Student: The target is sporulation initiation phosphotransferase F, from Bacilli: MKGKVLIVDDQFGIRILLNEVLQKEGYDTYQAANGVHALEIVTKYSPDLVLLDMKIPGMDGIEILKRMKVIDPDIRVIIMTAYGELDMIQEAKELGALTHFAKPFDIDDIRAAVKKYIPISTN

The starting nanobody, numbered sequentially, is: DVQLQASGGGSVQAGGSLRLSCVASQNIDIFLALGWYRQVPGSQRERVALIYLVTIGYAGSVEGRFTISRDNAKNSIYLQMNNLKPEDSAVYYCRAGGYGNYWGQGTQVTVSS

Predicted complex (target, then binder):
């Protein structure tokens, strides 16, 4: 088992792209288009890493991150942002986000970051 | 603040059962998340079971064998562990979160072949 990755993004194209890339790398992937579904997946399936788009309609990305940490204080989250979101990036890092990517992102950088931050132990 | 005391660990042969208990010093209904984690030396702590609001989740390795429950009247959280395997050997920690973040001191579970 290589690890479980949750992709949270309301944009269908982004979710499918990341899903395809990460499944090809051998990860089990989950997708959520909104914050409520993302929190249910985190609770039910305990993903090893979350890719969280900060601009999701209906729930503030910072609020989603806070709730994920309530559910699992060990959860690993990488945020995805629009360019120029420096204050949001700083706030997310203070809440424990591992790193960030601005859109549009380089697929190779995403692939490398997932490999770097996903837990190695599977037992 | 809030203290959590875990108990019920012990040694058991594979296939056996144990029931872990975690007693809180305050009402547990103030917490949004109640769960059990486990850790083997040299490894990262693993989430085993969680109640978050009305949702319950389990690690895939224990699903169908372990059951988390709560008894608010006794300020207690339980983990019923059935059909235990040597891979389940670990220190088990209970957690209460959402109003602070509190951990029990752990209880050792050892499963022999």

Tutor: The structures and outcomes here are all computed predictions, plausible but untested by experiment.

Student: What comes of swapping the binder's A to Y at position 33 and T to S at position 55?

Tutor: Predicted binding is much weaker. In the starting design, our parent sequence, A33 in CDR1 rests against target V70, and T55 in CDR2 against target T43 and K44. The variant has no reliable placement. Tyrosine may be too bulky, and serine gives up a methyl group, but their effects cannot be separated.

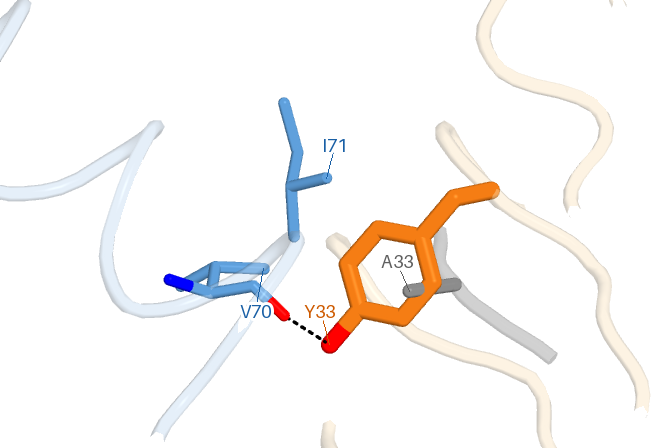
A to Y at position 33, with the old side chain in gray, the new one in orange, and target V70 and I71 in blue. In every panel, a dashed line is a polar contact in that particular model; only those that persist from model to model count as bonds in the text.

Student: How about I to T at position 56, G to R at position 57, R to M at position 95 and G to D at position 98?

Tutor: Together they are expected to hurt badly. The parent's R95, in CDR3, hydrogen-bonds to the backbone of target V70 and I71 and lies against P73, while the other positions only graze the target. Methionine cannot donate those bonds, a plausible cause, though the variant's pose is too uncertain to tell.

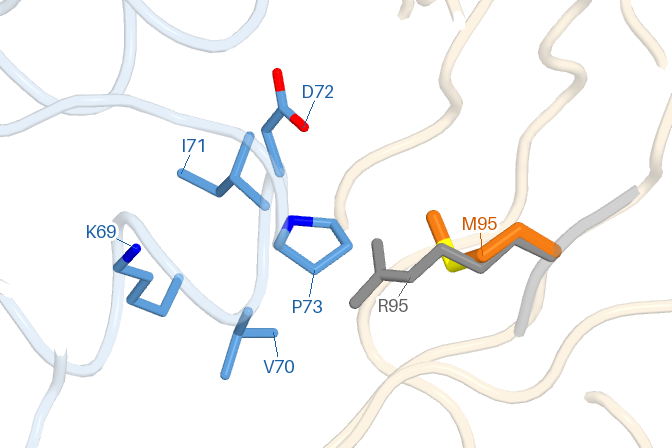
R to M at position 95, overlaid on the parent's pose beside target K69 through P73.

Student: And G to R at position 97, alone?

Tutor: That is predicted to weaken binding sharply. Binder G97 just brushes target V70, and with arginine no convincing complex emerges. Glycine has no side chain, so its light contact may conceal a space too tight for a long, charged residue.

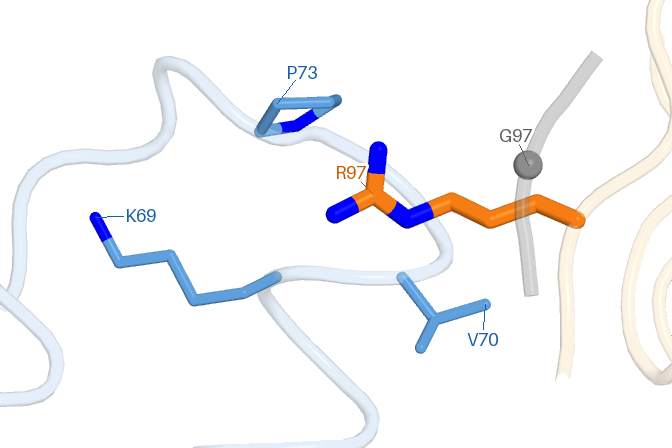
G to R at position 97, with target K69, V70 and P73.

Student: What about L to R at position 50 with G to Y at position 57?

Tutor: This variant is expected to be a far weaker binder. The parent's L50 sits against target T43 and I71, and no dependable pose survives the swaps. Arginine may bury a charge against nonpolar atoms, or tyrosine may crowd target T43 and K44, which G57 only skims.

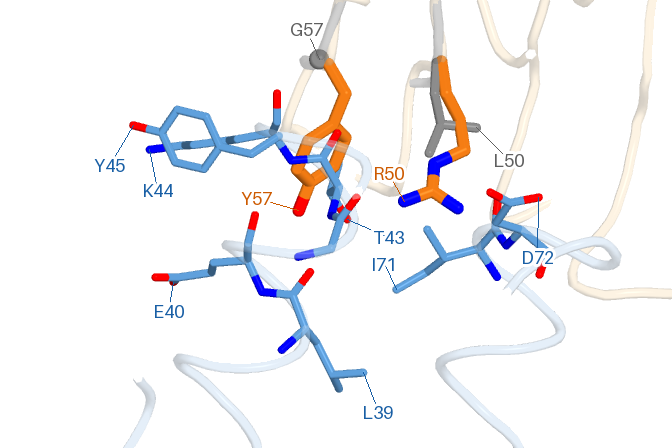
L to R at position 50 and G to Y at position 57, overlaid on the parent's pose near target T43, K44 and I71.

Student: What does G to W at position 97 do?

Tutor: It is predicted to be strongly deleterious. The glancing contact with target V70 gives way to an uncertain pose. Tryptophan and arginine differ in chemistry but are both large, which points to size as the problem.

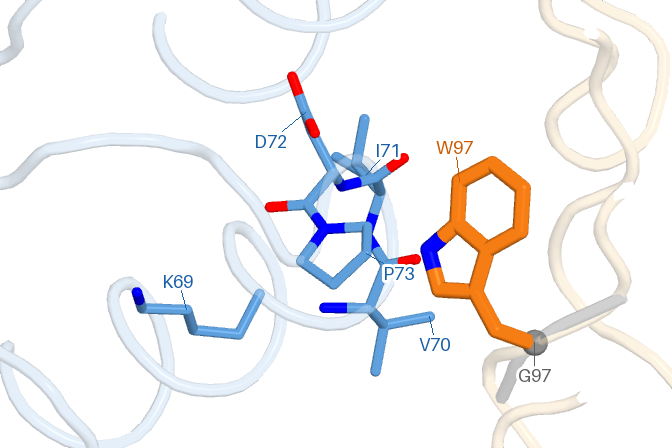
G to W at position 97, overlaid on the parent's pose beside target K69 through P73.

Student: Suppose we take L to F at position 50 and Y to F at position 52?

Tutor: Predicted binding is far weaker. Both parent residues lie against target T43 and I71, and the variant cannot be placed with confidence. The swaps look mild, but one adds a rigid ring and the other removes a hydroxyl, so hydrophobicity alone seems insufficient for this patch.

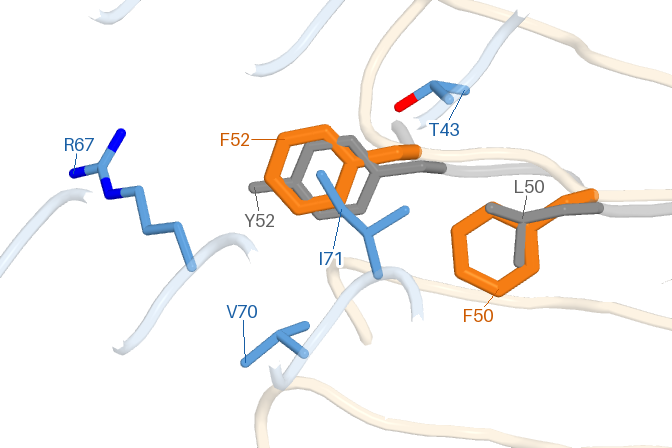
L to F at position 50 and Y to F at position 52, with target T43, R67, V70 and I71.

Student: And L to I at position 32 with L to E at position 50?

Tutor: The pair is expected to hurt greatly. Binder L32 leans on target V70 in the parent, whereas the variant has no trustworthy contacts. I suspect the cost of stripping water from glutamate beside target I71, although isoleucine's different branching could also matter.

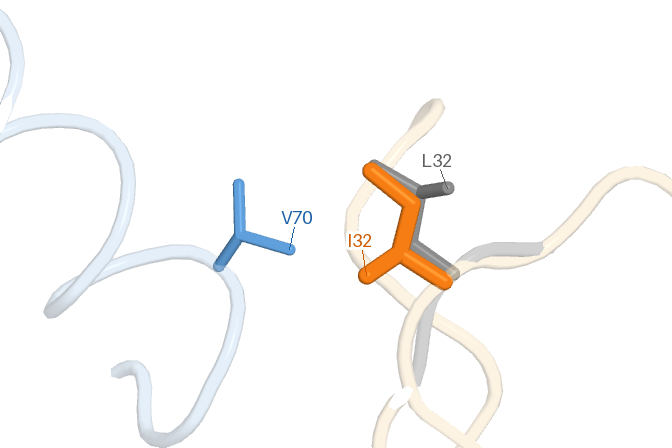
L to I at position 32, overlaid on the parent's pose beside target V70.

Student: How do R to F at position 95 and G to I at position 97 fare?

Tutor: They are predicted to weaken binding severely, leaving no clear pose. Phenylalanine cannot reproduce R95's hydrogen bonds to the target backbone, and isoleucine adds bulk near target V70, where space already seems scarce. Either might be enough.

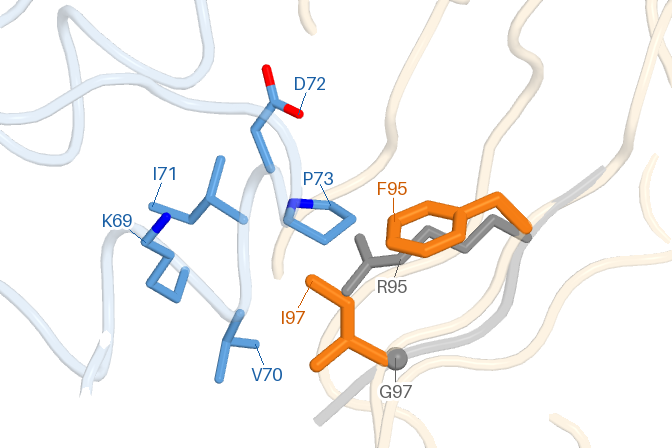
R to F at position 95 and G to I at position 97, overlaid on the parent's pose beside target K69 through P73.

Student: What about Y to L at position 58?

Tutor: It is predicted to be neutral, so the parent sequence is still the starting one. Either side chain only grazes target K44, suggesting that the ring contributes little. Binder L32 also loses its contact with target V70, at no evident cost.

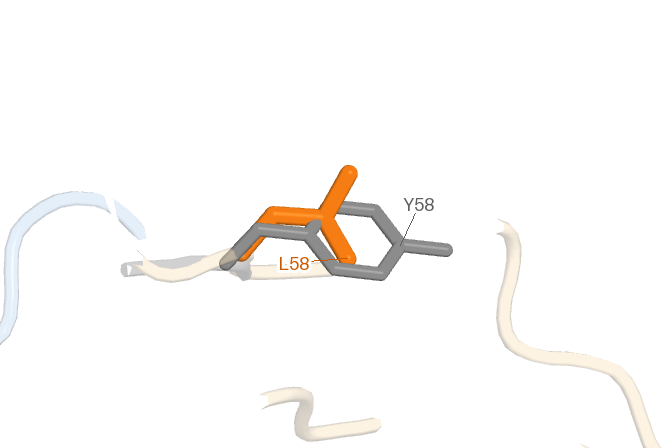
Y to L at position 58 of the binder.

Student: And R to N at position 95?

Tutor: Predicted binding is weaker. Asparagine keeps neither the bonds to the backbone of target V70 and I71 nor the contact with P73, probably because it is too short. Binder L32 and A33 also slip off target V70. New hydrogen bonds, from binder R47 to target S46 and binder Y52 to target R67, apparently fail to compensate.

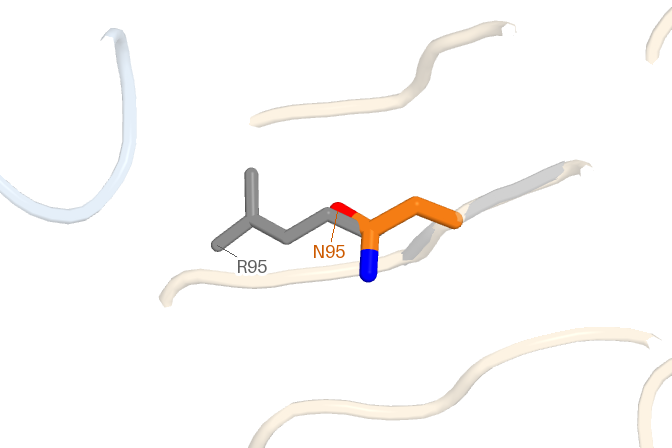
R to N at position 95, with the parent binder overlaid on the variant's pose.

Student: What happens with I to T at position 56 by itself?

Tutor: It is expected to help, and this variant becomes the parent sequence. Isoleucine skims target K44, and threonine skims both T43 and K44, while the binder's framework residues Y37 and R47 settle against target D72. The benefit may therefore be indirect. This swap also appears in an earlier, much poorer variant, so a group's result can hide a useful member.

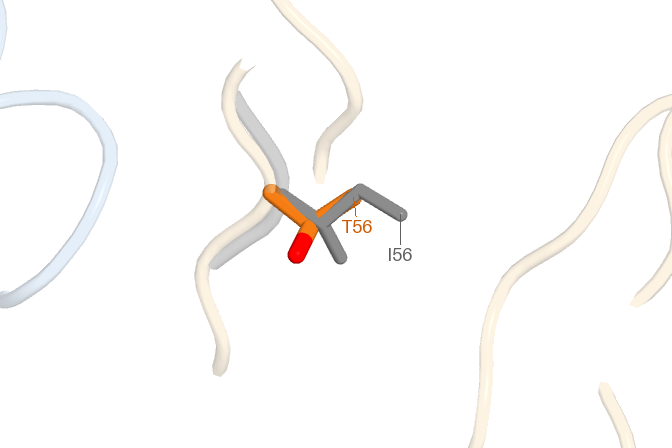
I to T at position 56 of the binder.

Student: How about Y to V at position 52, T to S at position 55, G to I at position 97 and G to F at position 98?

Tutor: That combination is predicted to be highly deleterious, and its placement is unreliable. It trims side chains that cover target T43, K44 and I71 while enlarging those near V70. Lost packing and new crowding are both possible causes.

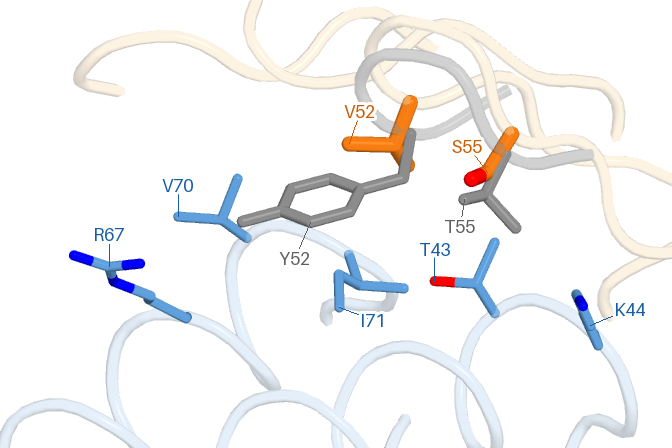
Y to V at position 52 and T to S at position 55, overlaid on the parent's pose near target T43, K44 and I71.

Student: And A to S at position 33 with T to I at position 55?

Tutor: Predicted binding is about the same, so the parent sequence stays. Serine keeps the contact with target V70 and reaches I71, hydrogen-bonding to its backbone. Isoleucine keeps target T43 and K44 and adds E40. The contacts look richer, and they do not explain why nothing is gained.

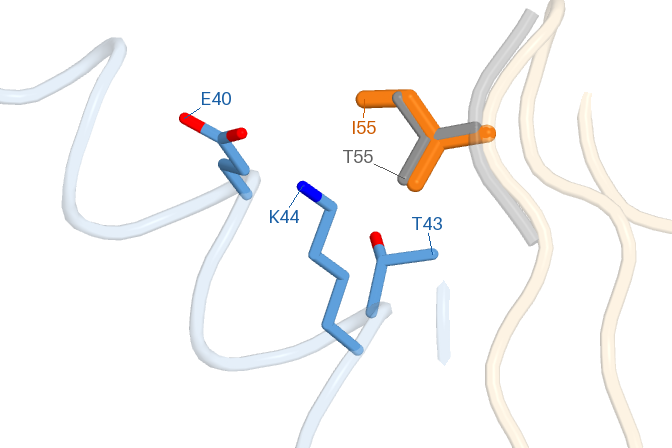
T to I at position 55, with target E40, T43 and K44.

Student: What does Y to L at position 52 do?

Tutor: The variant is expected to be a much weaker binder. Tyrosine lies against target T43 and I71, and with leucine there is no credible pose. This lone swap suggests that the patch needs tyrosine's broad ring, its hydroxyl, or both.

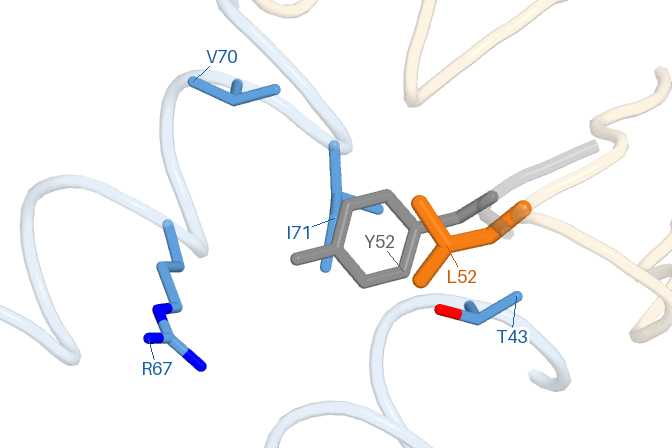
Y to L at position 52, with target T43, R67, V70 and I71.

Student: What about I to K at position 30, A to S at position 33, L to V at position 50 and T to I at position 55?

Tutor: These are predicted to strengthen binding, and all enter the parent sequence. Binder S33 adds hydrogen bonds to the backbone of target V70 and I71, and I55 again extends to target E40. The smaller V50 keeps target T43 but lets go of I71, and binder Y37 loses its hold on target D72. Position 30 makes no lasting contact before or after.

Since the swaps at 33 and 55 are neutral as a pair, K30 or V50 presumably makes the difference, perhaps in concert with them.

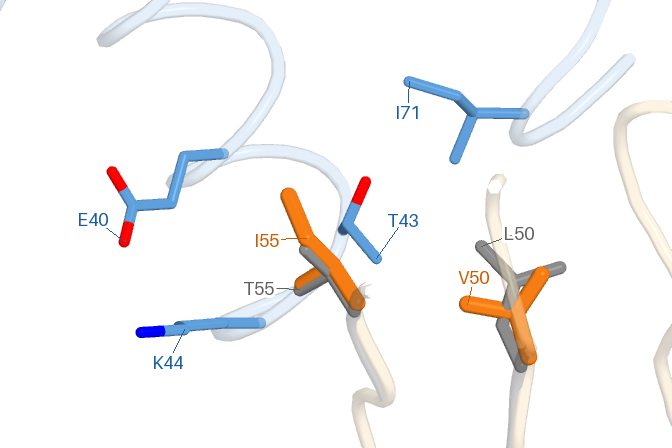
T to I at position 55 and L to V at position 50, with target E40, T43, K44 and I71.

Student: And I to D at position 55 with Y to W at position 58?

Tutor: They are expected to hurt a great deal. The parent's I55 covers target E40, T43 and K44, with Y58 at the fringe, and the variant finds no settled placement. Aspartate offers less nonpolar surface and may repel target E40, though tryptophan's bulk could contribute.

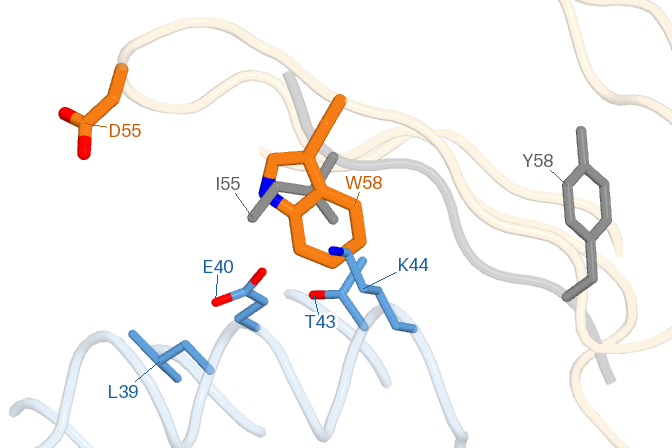
I to D at position 55 and Y to W at position 58, overlaid on the parent's pose near target L39, E40, T43 and K44.

Student: How do V to T at position 54 and G to A at position 97 fare?

Tutor: They are predicted to be beneficial, and both join the parent sequence. Position 54 still has no stable contact, and alanine brushes target V70 as glycine does, so a methyl group seems to fit where larger groups do not.

The contacts change elsewhere: binder Y52 gains a hydrogen bond to target R67, R95 gains one to the backbone of target K69, and Y37 meets target P73. Meanwhile binder S33 loses its bond to target I71, L32 leaves target V70, and R47 leaves target D72. The binder may be seated a little differently, but neither swap can take sole credit.

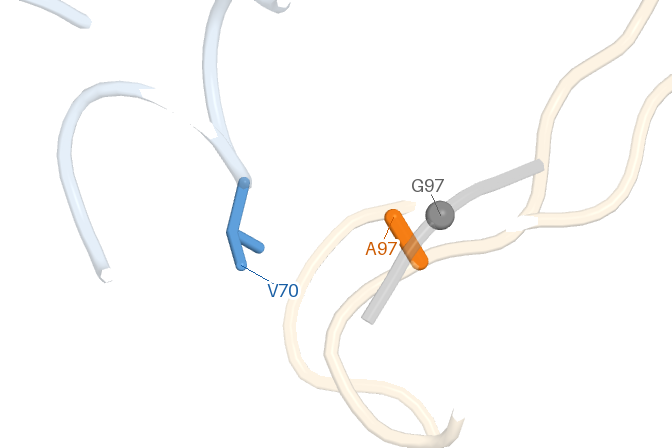
G to A at position 97, with target V70.

Student: What about Y to D at position 99 and N to D at position 101?

Tutor: Predicted binding is essentially unchanged, and the swaps are not kept. Neither CDR3 position engages the target steadily in either form, so the new charges probably remain in water.

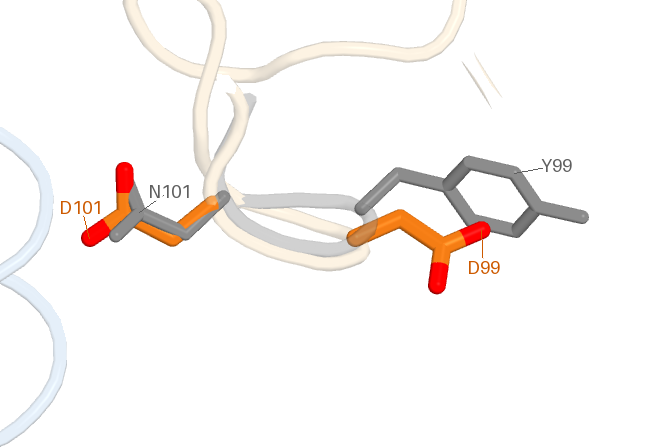
Y to D at position 99 and N to D at position 101 of the binder.

Student: Which design comes out best overall?

Tutor: The one carrying K30, S33, V50, T54, I55, T56 and A97, whose predicted binding is far stronger than at the start: DVQLQASGGGSVQAGGSLRLSCVASQNIDKFLSLGWYRQVPGSQRERVAVIYLTITGYAGSVEGRFTISRDNAKNSIYLQMNNLKPEDSAVYYCRAAGYGNYWGQGTQVTVSS

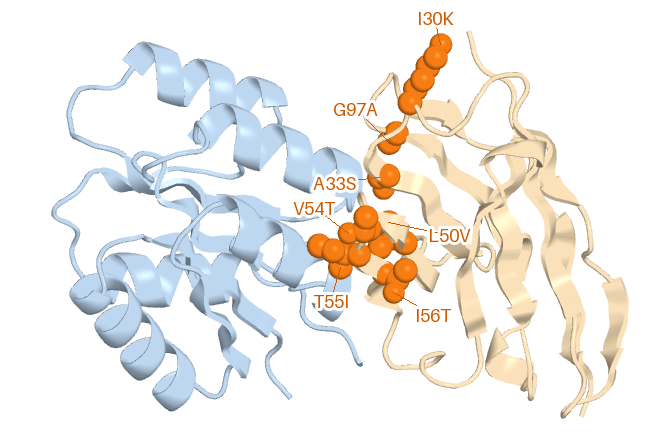
The final complex, with the target in pale blue, the binder in pale orange, and side chains that differ from the start as orange spheres.

Student: So what does this target want from a binder?

Tutor: The predictions favor hydrogen bonds to the target's backbone, combined with close packing around its T43, V70, I71 and P73. Binder position 95 suits a long donor, arginine, which reaches the backbone of target K69 and V70. Position 52 suits tyrosine, which covers target T43 and I71 and bonds to R67. In the best combination, a small serine at 33 bonds to the backbone of target V70, and a nonpolar isoleucine at 55 spans target E40, T43 and K44.

The framework takes part too, although no swap probes it. Binder R45 forms a salt bridge with target D74, and R47 bonds to target S46 and the backbone of V42 and T43. Binder Y37 bonds to the backbone of target I71 and, like W103, rests on target P73.

The predictions also favor threonine at binder position 56, a modest aliphatic residue at 50 and a tiny one at 97. They argue against replacing R95 or Y52 and against bulk at 97. Less certainly, since those swaps come in groups, they discourage charge at 50, an acid at 55, and large side chains at 33 or 57.